# Designing a minibinder for a MarR family regulator

The target is a MarR family winged helix-turn-helix transcriptional regulator from Hyphomicrobiales.

Target sequence: MREWPLYERPGHLINRAARVMMRLAEGRFRPMGLGVASFPVLTMLRRGEKLSQKELTARVRIEQSSMAQLLARLERDGMIERTPDPNDGRSTLISLSAKAMALLPQIDLAVNVGNEEATAGMSDAEIDLLVHLLQRLIGNLESVREKEEASAEV

Starting binder sequence: MSREELDRELWEFVRAIIKHLYKLSGGNRELENELVKAYEEAGGDPEKLLRDFRKIADSSEDEKIKKKLEVYYRVLRRRIREYLRRRRRR

Computed backbone of the complex, before any changes:
């Protein structure tokens, strides 16, 4: 039976890496006038998509009150626009402003620099293996979550 | 994605690199001029740009700047490899 000492627990290592990566990312996003929390919204809208707040909340998988606060900040800072939904007069569609669209290459660069720094000294084969193993781990976790949600539905 | 969209995304990314390295170097005008020259002389050939970027990184005498250029060289190389792979269609 495998023992899980602290430095060999995948969950501990992932959480620690996430905390450090988020701190570094915050330092890169701040000069652009962005918080790291904005990144998932920017990603969902990057190709000119127009989505309702409900659709964004479902895709980003954060609480509706947190999404509302994030969108209000992005709108105040001129990063998003709202337009009436032609198919539902009760809702608005959210899209990136020209200002936010102009920042996307810099955002992409910041992400790529962060990944190159995190994988420094690793071969391409080691990086490919790391990515593959992380994808397998995430798939296992999502399967467990889906099974728990299906059992709770009854 | 069209070939035109792939090309546009690549060269926007290259311009972002040049802009960021200028700021990161504390406004080093000589470095910016070398990078812009390499960008213009590449004439849309990403492999030529990568070779010229390598030469700029190797010739830098400031070790702090050289370390940064090496990170950005690897970033650029990875993006160009991905661009070429996607350009071949799958």
């Amino acid at each position: 039976m495998r023992e899980w000492p602290l430095y060999e627990r995948p969950g501990h290592l992932i959480n620690r890496a996430a905390r450090v990566m988020m701190r570094l990312a915050e330092g890169r996003f701040r000069p652009m006038g962005l918080g790291v929390a904005s990144f998932p919204v920017l990603t969902m809208l990057r190709r000119g998509e127009k989505l309702s707040q409900k659709e964004l909340t479902a895709r980003v998988r954060i609480e509706q009150s947190s999404m509302a606060q994030l969108l209000a900040r992005l709108e105040r800072d001129g990063m998003i626009e709202r337009t009436p939904d032609p198919n539902d007069g009760r809702s608005t569609l959210i899209s990136l402003s020209a200002k936010a669209m102009a920042l996307l290459p810099q955002i992409d660069l910041a992400v790529n620099v962060g990944n190159e720094e995190a994988t420094a000294g690793m071969s391409d084969a080691e990086i490919d293996l790391l990515v593959h193993l992380l994808q397998r781990l995430i798939g296992n976790l999502e399967s467990v979550r889906e099974k728990e949600e299906a059992s709770a539905e009854v | 994605m069209s070939r035109e969209e792939l090309d546009r995304e690549l060269w926007e990314f290259v311009r972002a690199i040049i802009k960021h390295l200028y700021k990161l170097s504390g406004g080093n005008r000589e470095l910016e001029n070398e990078l812009v020259k390499a960008y213009e002389e590449a004439g849309g050939d990403p492999e030529k740009l990568l070779r010229d970027f390598r030469k700029i990184a190797d010739s830098s005498e400031d070790e702090k700047i050289k370390k940064k250029l090496e990170v950005y060289y690897r970033v650029l190389r990875r993006r160009i490899r991905e661009y070429l792979r996607r350009r071949r269609r799958r």

Every structure and binding effect here is a computed prediction rather than a measurement.

## Around target Arg47 and Asp108

Does Met1Leu/Arg79Lys in the binder bring about stronger binding than the starting design offers?

Prediction: Yes, binding strengthens. Leu1, in the binder's opening loop, rests against target Arg47, which methionine only grazes. On binder helix 4, Lys79 replaces arginine's glancing contact with target Asp108 and Asn112 with a salt bridge to Asp108. Either mutation could be responsible, and both enter the working design.

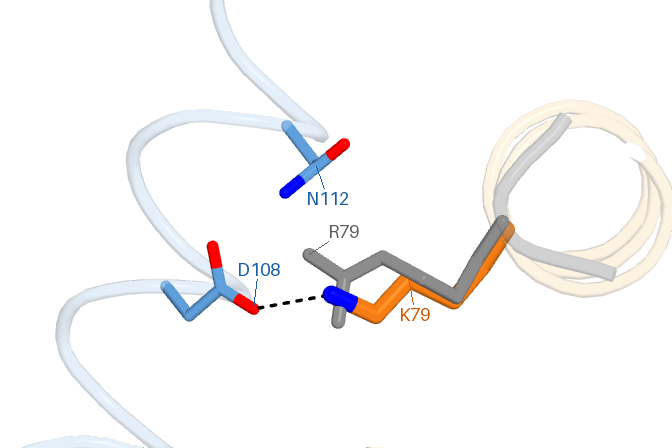
Arg79Lys beside target Asp108 and Asn112, with the old side chain in gray, the new one in orange and target residues in blue. Dashes in these pictures mark polar contacts in a single prediction; only those that persist from model to model count as bonds in the text.

How does Leu1Tyr rate: helpful, harmful or neutral?

Prediction: Neutral. Tyrosine lies against target Arg47 as leucine does, so the ring seems to add little. Meanwhile, binder Glu9 loses its salt bridge to Arg47 and sits near the similarly charged target Asp108. Leu1 stays.

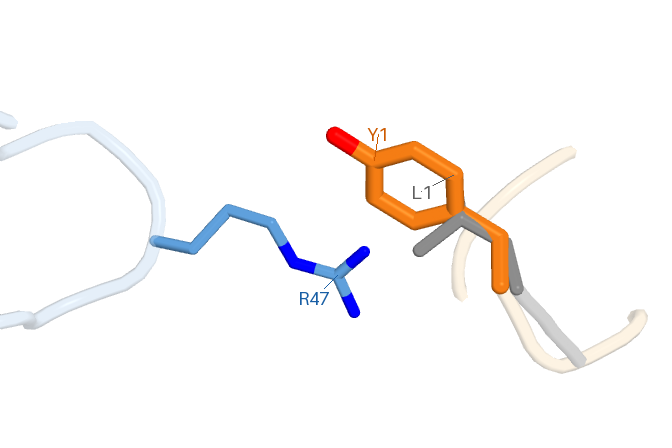
Leu1Tyr next to target Arg47.

## The surface around target Leu109 and Asn112

Would Phe13Met/Val75Pro help or hurt the interaction with the target?

Prediction: It would hurt badly. In the working design, Phe13 on helix 1 covers target Asp108, Leu109 and Asn112, while Val75 on helix 4 meets target Asn112, Val113 and Glu116. The variant cannot be placed reliably on the target and is dropped. Proline may disrupt the helix, though losing the aromatic ring could also matter.

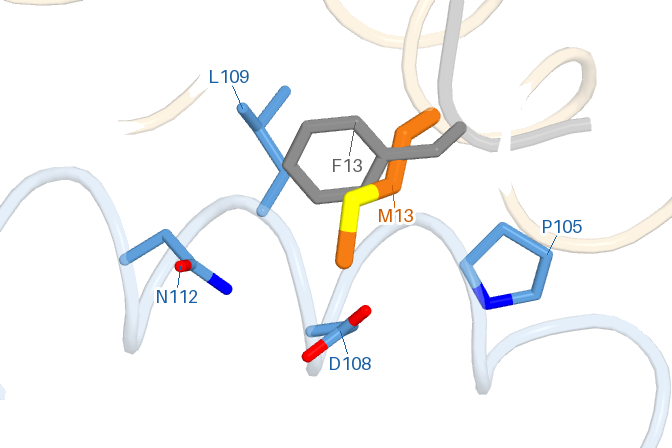
Phe13Met, overlaid on the working design's pose, with target Pro105, Asp108, Leu109 and Asn112.

Does Val75Arg give stronger binding than the working design?

Prediction: No, binding weakens sharply. Again, no convincing bound arrangement emerges. Valine's site against target Asn112, Val113 and Glu116 probably lacks room for a long, charged side chain, even with a glutamate nearby. Val75 stays.

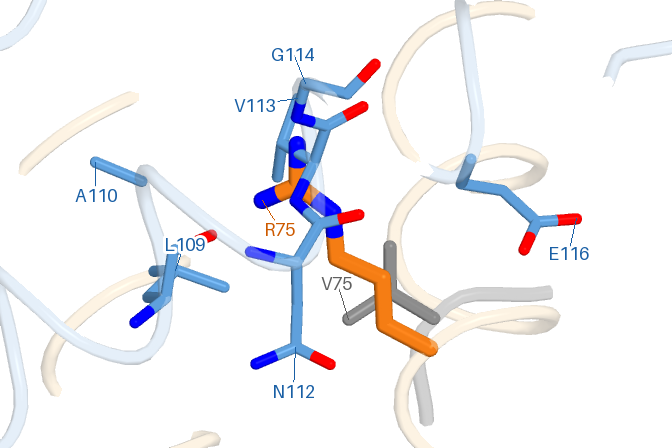
Val75Arg, overlaid on the working design's pose, near target residues including Asn112, Val113 and Glu116.

Is Phe13Leu helpful, harmful or neutral?

Prediction: Harmful. Leucine keeps the contact with target Leu109 but gives up Asp108 and Asn112, and binder Lys79 loses its salt bridge. Being hydrophobic is apparently not enough without the ring's breadth, and Phe13 stays.

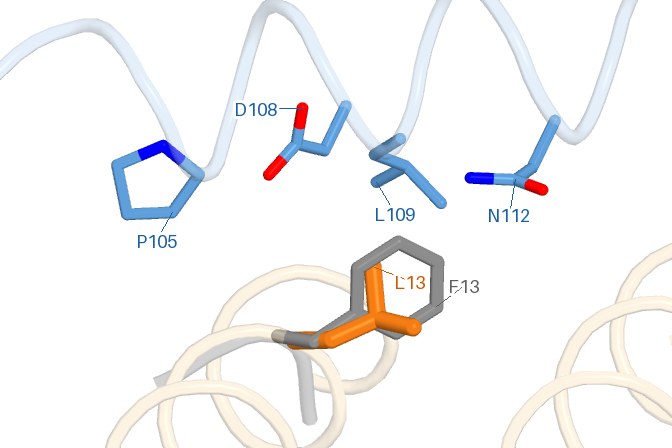
Phe13Leu with target Pro105, Asp108, Leu109 and Asn112.

## Polar positions in and around the interface

Would Arg86Lys help or hurt binding?

Prediction: Neither, really. Arg86 on binder helix 4 sits near another positive charge, target Arg47, whereas lysine makes no lasting contact. Any repulsion there seems to cost little, and Arg86 remains.

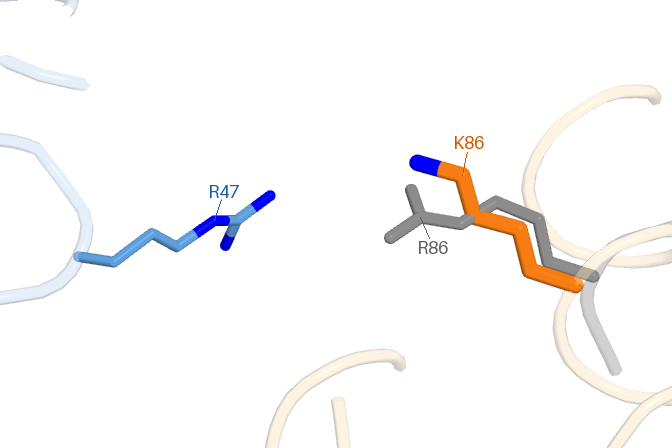
Arg86Lys and target Arg47.

Does Asn33Arg strengthen binding?

Prediction: No, it roughly matches the working design. On binder helix 2, neither side chain keeps in touch with the target, so the added charge presumably has no partner there. The mutation is not kept.

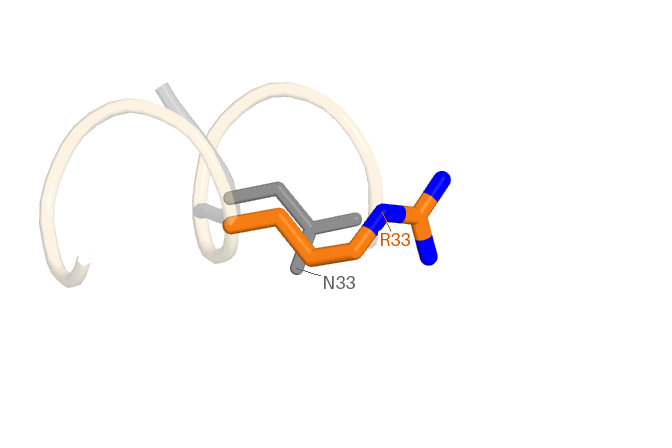
Asn33Arg, with no target residue near enough to show.

How does Arg74Lys rate: a help, a hindrance or neutral?

Prediction: Neutral. Lysine still leans on target Glu116 from binder helix 4, but without arginine's salt bridge. That bridge looks dispensable, at least when the positive charge remains. The working design keeps Arg74.

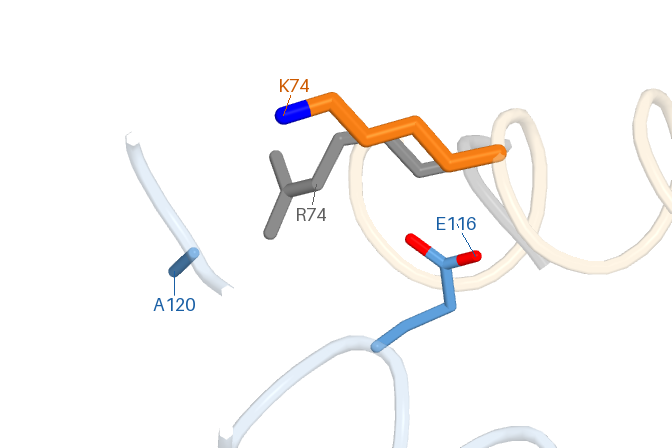
Arg74Lys with target Glu116 and Ala120.

## Binder helix 4 along the target

Would Tyr72Trp/Arg81Met help or hurt the interaction?

Prediction: It would hurt greatly. Binder Tyr72 nestles against target Leu109 and Val113, while Arg81 only brushes target Asp124. The variant has no dependable bound pose and is discarded. Bulky tryptophan may crowd the hydrophobic patch, but its effect cannot be separated from the loss of Arg81's charge.

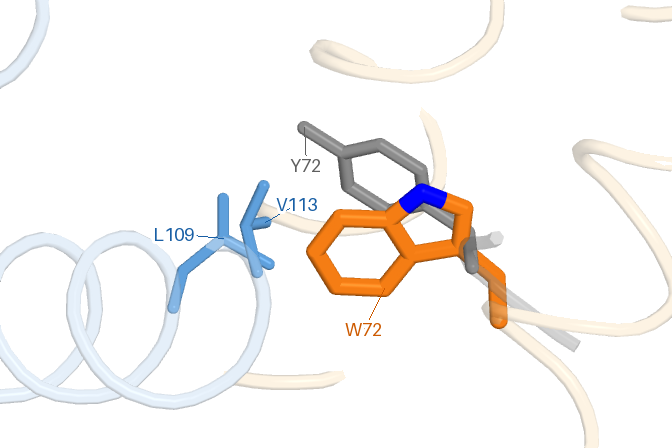
Tyr72Trp with target Leu109 and Val113.

Does Tyr72Phe/Arg78Lys bring about stronger binding?

Prediction: No, binding weakens. Phenylalanine preserves the packing against target Leu109 and Val113, and lysine preserves the salt bridge to target Glu116. Binder Phe13 does lose touch with target Asn112, but the contacts leave the cause unclear. Neither mutation is kept.

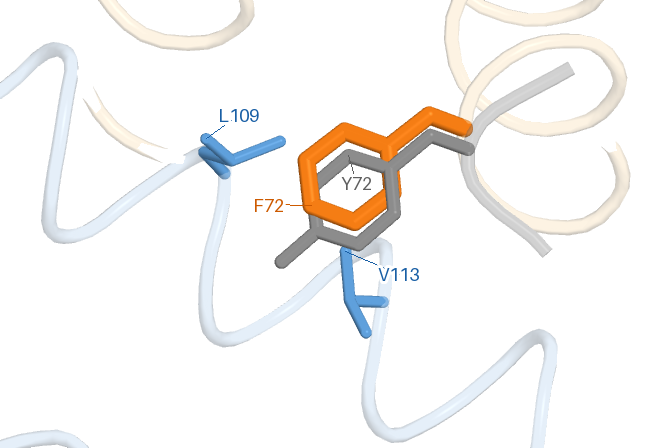
Tyr72Phe against target Leu109 and Val113.

Is Lys79Gln helpful, harmful or neutral?

Prediction: Harmful. Uncharged glutamine gives up the salt bridge to target Asp108 and merely skims Asn112. Because position 79 changes alone here, this suggests that the charge pair contributes in its own right. Lys79 stays.

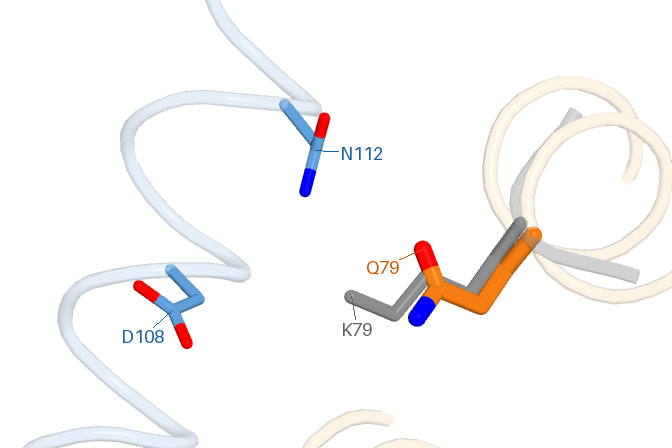
Lys79Gln near target Asp108 and Asn112.

## Binder helix 1 and its neighbors

Would Ile17Met help or hurt binding?

Prediction: It would help. Both side chains reach from binder helix 1 to target Leu109, so no new partner explains the gain. Flexible, unbranched methionine may fit the leucine more closely, and it generally suits a helix well. Met17 joins the working design.

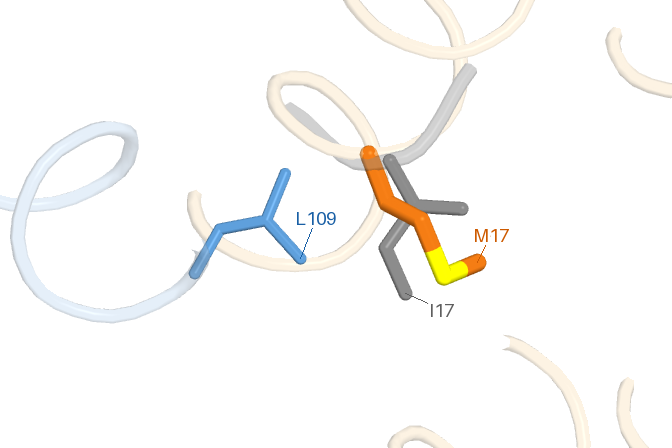
Ile17Met against target Leu109.

With Met17 in place, does Phe13Leu give stronger binding?

Prediction: No, binding weakens again. Leucine now reaches target Asp108 as well as Leu109, but still misses Asn112. Binder Val71 gains contact with target Val113, yet binder Ala16 leaves target Gln106 and the Lys79 salt bridge breaks. Phe13 stays, its ring apparently helping to seat other contacts.

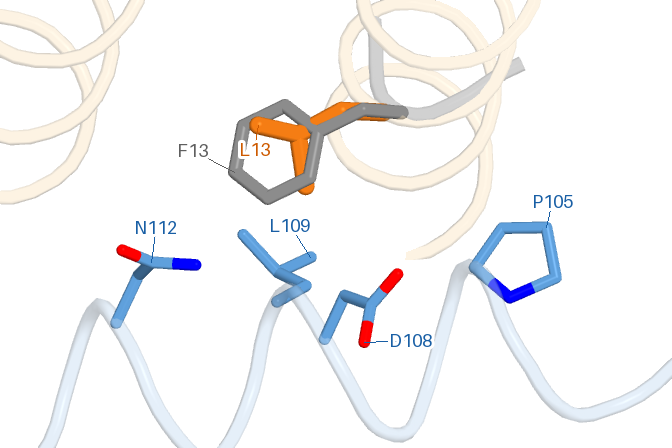
Phe13Leu among target Pro105, Asp108, Leu109 and Asn112.

How does Phe13Ile/Tyr72Phe rate: helpful, harmful or neutral?

Prediction: Very harmful. Ile13 holds only target Leu109, while Phe72 keeps tyrosine's partners. Binder Ala16 and Val71 pick up target Leu109 and Val113 respectively, but binder His20 loses Leu109 and Lys79 loses its bridge. Branched isoleucine may be a poor substitute for the ring, and the missing tyrosine hydroxyl could add to the damage. The variant is dropped.

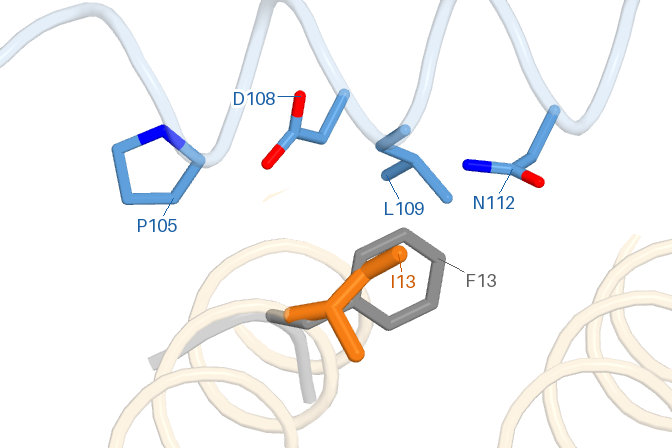
Phe13Ile with target Pro105, Asp108, Leu109 and Asn112.

Would Glu12Asp/Lys79Glu help or hurt the interaction?

Prediction: It would hurt. On binder helix 1, the shorter Asp12 still touches target Pro105. Glu79 trades the salt bridge with target Asp108 for a hydrogen bond to Asn112, which binder Phe13 no longer contacts. Given Lys79Gln, the charge reversal is the likelier cause, though it is not tested alone. Neither mutation is kept.

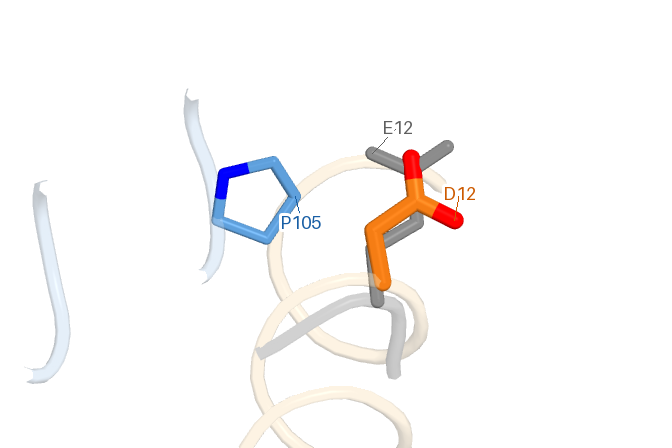
Glu12Asp beside target Pro105.

## Around target Glu116 and Arg47

Does Val71Leu bring about stronger binding than the working design?

Prediction: Yes, stronger binding results. From binder helix 4, valine only grazes target Val113, Glu116 and Glu117, whereas leucine settles against both glutamates. Its extra reach probably lets it cover the nonpolar stems of their side chains. Leu71 is carried forward.

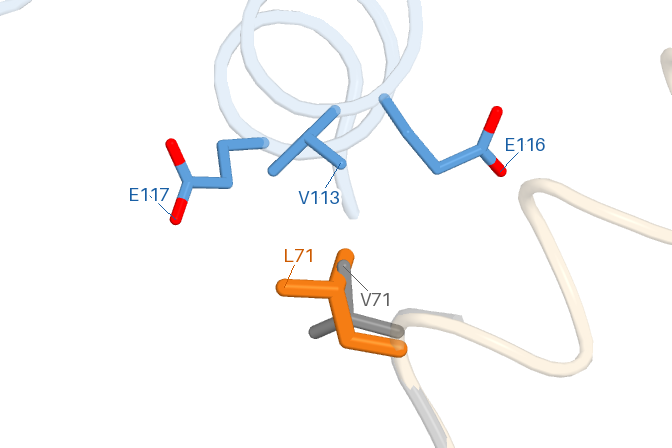
Val71Leu with target Val113, Glu116 and Glu117.

Is Arg74Tyr a help, a hindrance or neutral?

Prediction: A hindrance. Tyrosine lies against target Glu116 without a salt bridge, while binder Glu9 gains one to target Arg46. Lysine at position 74 also lacks the Glu116 bridge and is tolerated, so the cost more likely comes from losing the positive charge or adding a rigid ring. Arg74 stays.

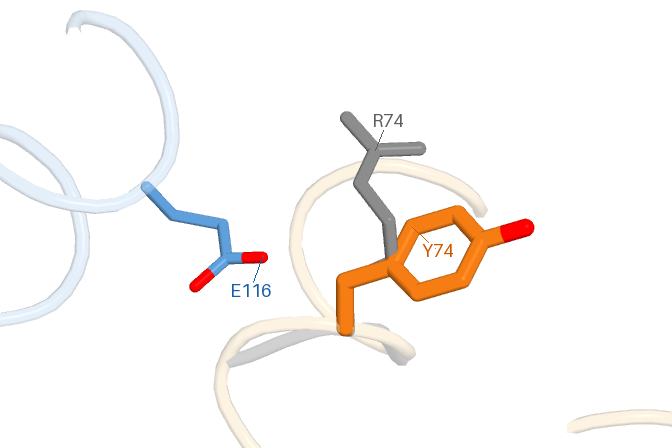
Arg74Tyr beside target Glu116.

Would Arg86Glu help or hurt binding?

Prediction: Neither, really. Reversing the charge removes the like-charge pairing with target Arg47, but glutamate forms no stable contact in its place. As with lysine, the position seems too loosely engaged to matter, and Arg86 remains.

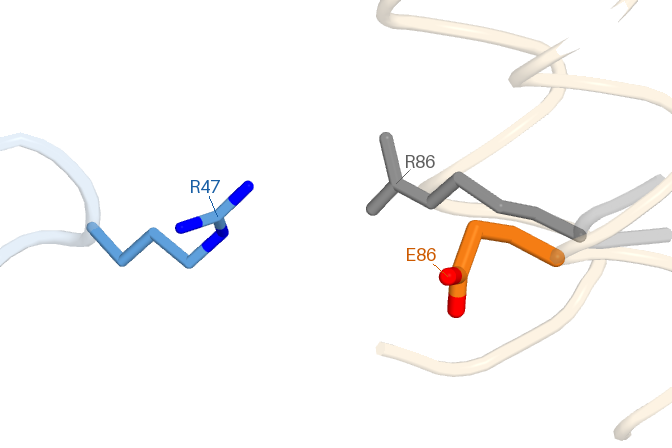
Arg86Glu and target Arg47.

## The whole interface

The best design carries Met1Leu/Ile17Met/Val71Leu/Arg79Lys. It is predicted to bind far better than the starting design, with a confidently modelled interface.

Final sequence: LSREELDRELWEFVRAMIKHLYKLSGGNRELENELVKAYEEAGGDPEKLLRDFRKIADSSEDEKIKKKLELYYRVLRRKIREYLRRRRRR

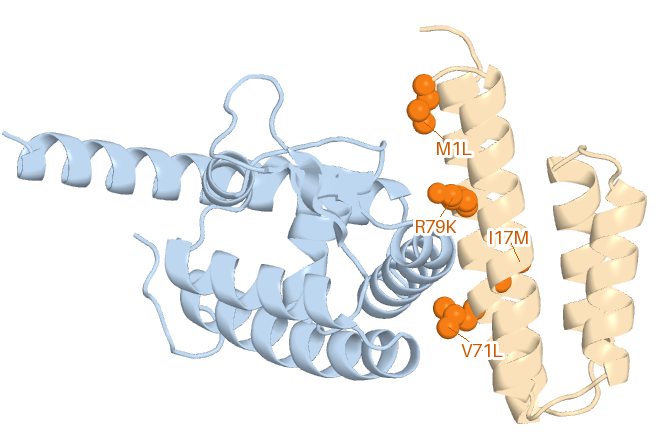
The final complex, with the target in pale blue, the binder in pale orange and side chains that differ from the start as orange spheres.

The predictions favor a closely fitted hydrophobic center over target Leu109 and Val113. Binder helix 1 supplies the broad ring of Phe13 and the flexible Met17, while helix 4 supplies Tyr72 and the compact Val75. Next to them, leucine at binder position 71 reaches target Glu116 and Glu117 better than valine does.

Around that center, the predictions favor positive charges facing the target's acidic residues. The clearest case is binder Lys79 opposite target Asp108, and either arginine or lysine serves at position 74, opposite target Glu116. Binder Arg78 and Arg81 add salt bridges in the Glu116 and Asp124 region of the target, though neither is tested alone. Binder positions 33 and 86 look indifferent to the mutations tried, and position 1 accepts leucine or tyrosine.

The predictions argue against smaller aliphatic residues at binder position 13, arginine at 75, tyrosine at 74 and loss of the positive charge at 79. Proline at 75 and replacements for Tyr72 also look risky, although that evidence comes only from paired mutations.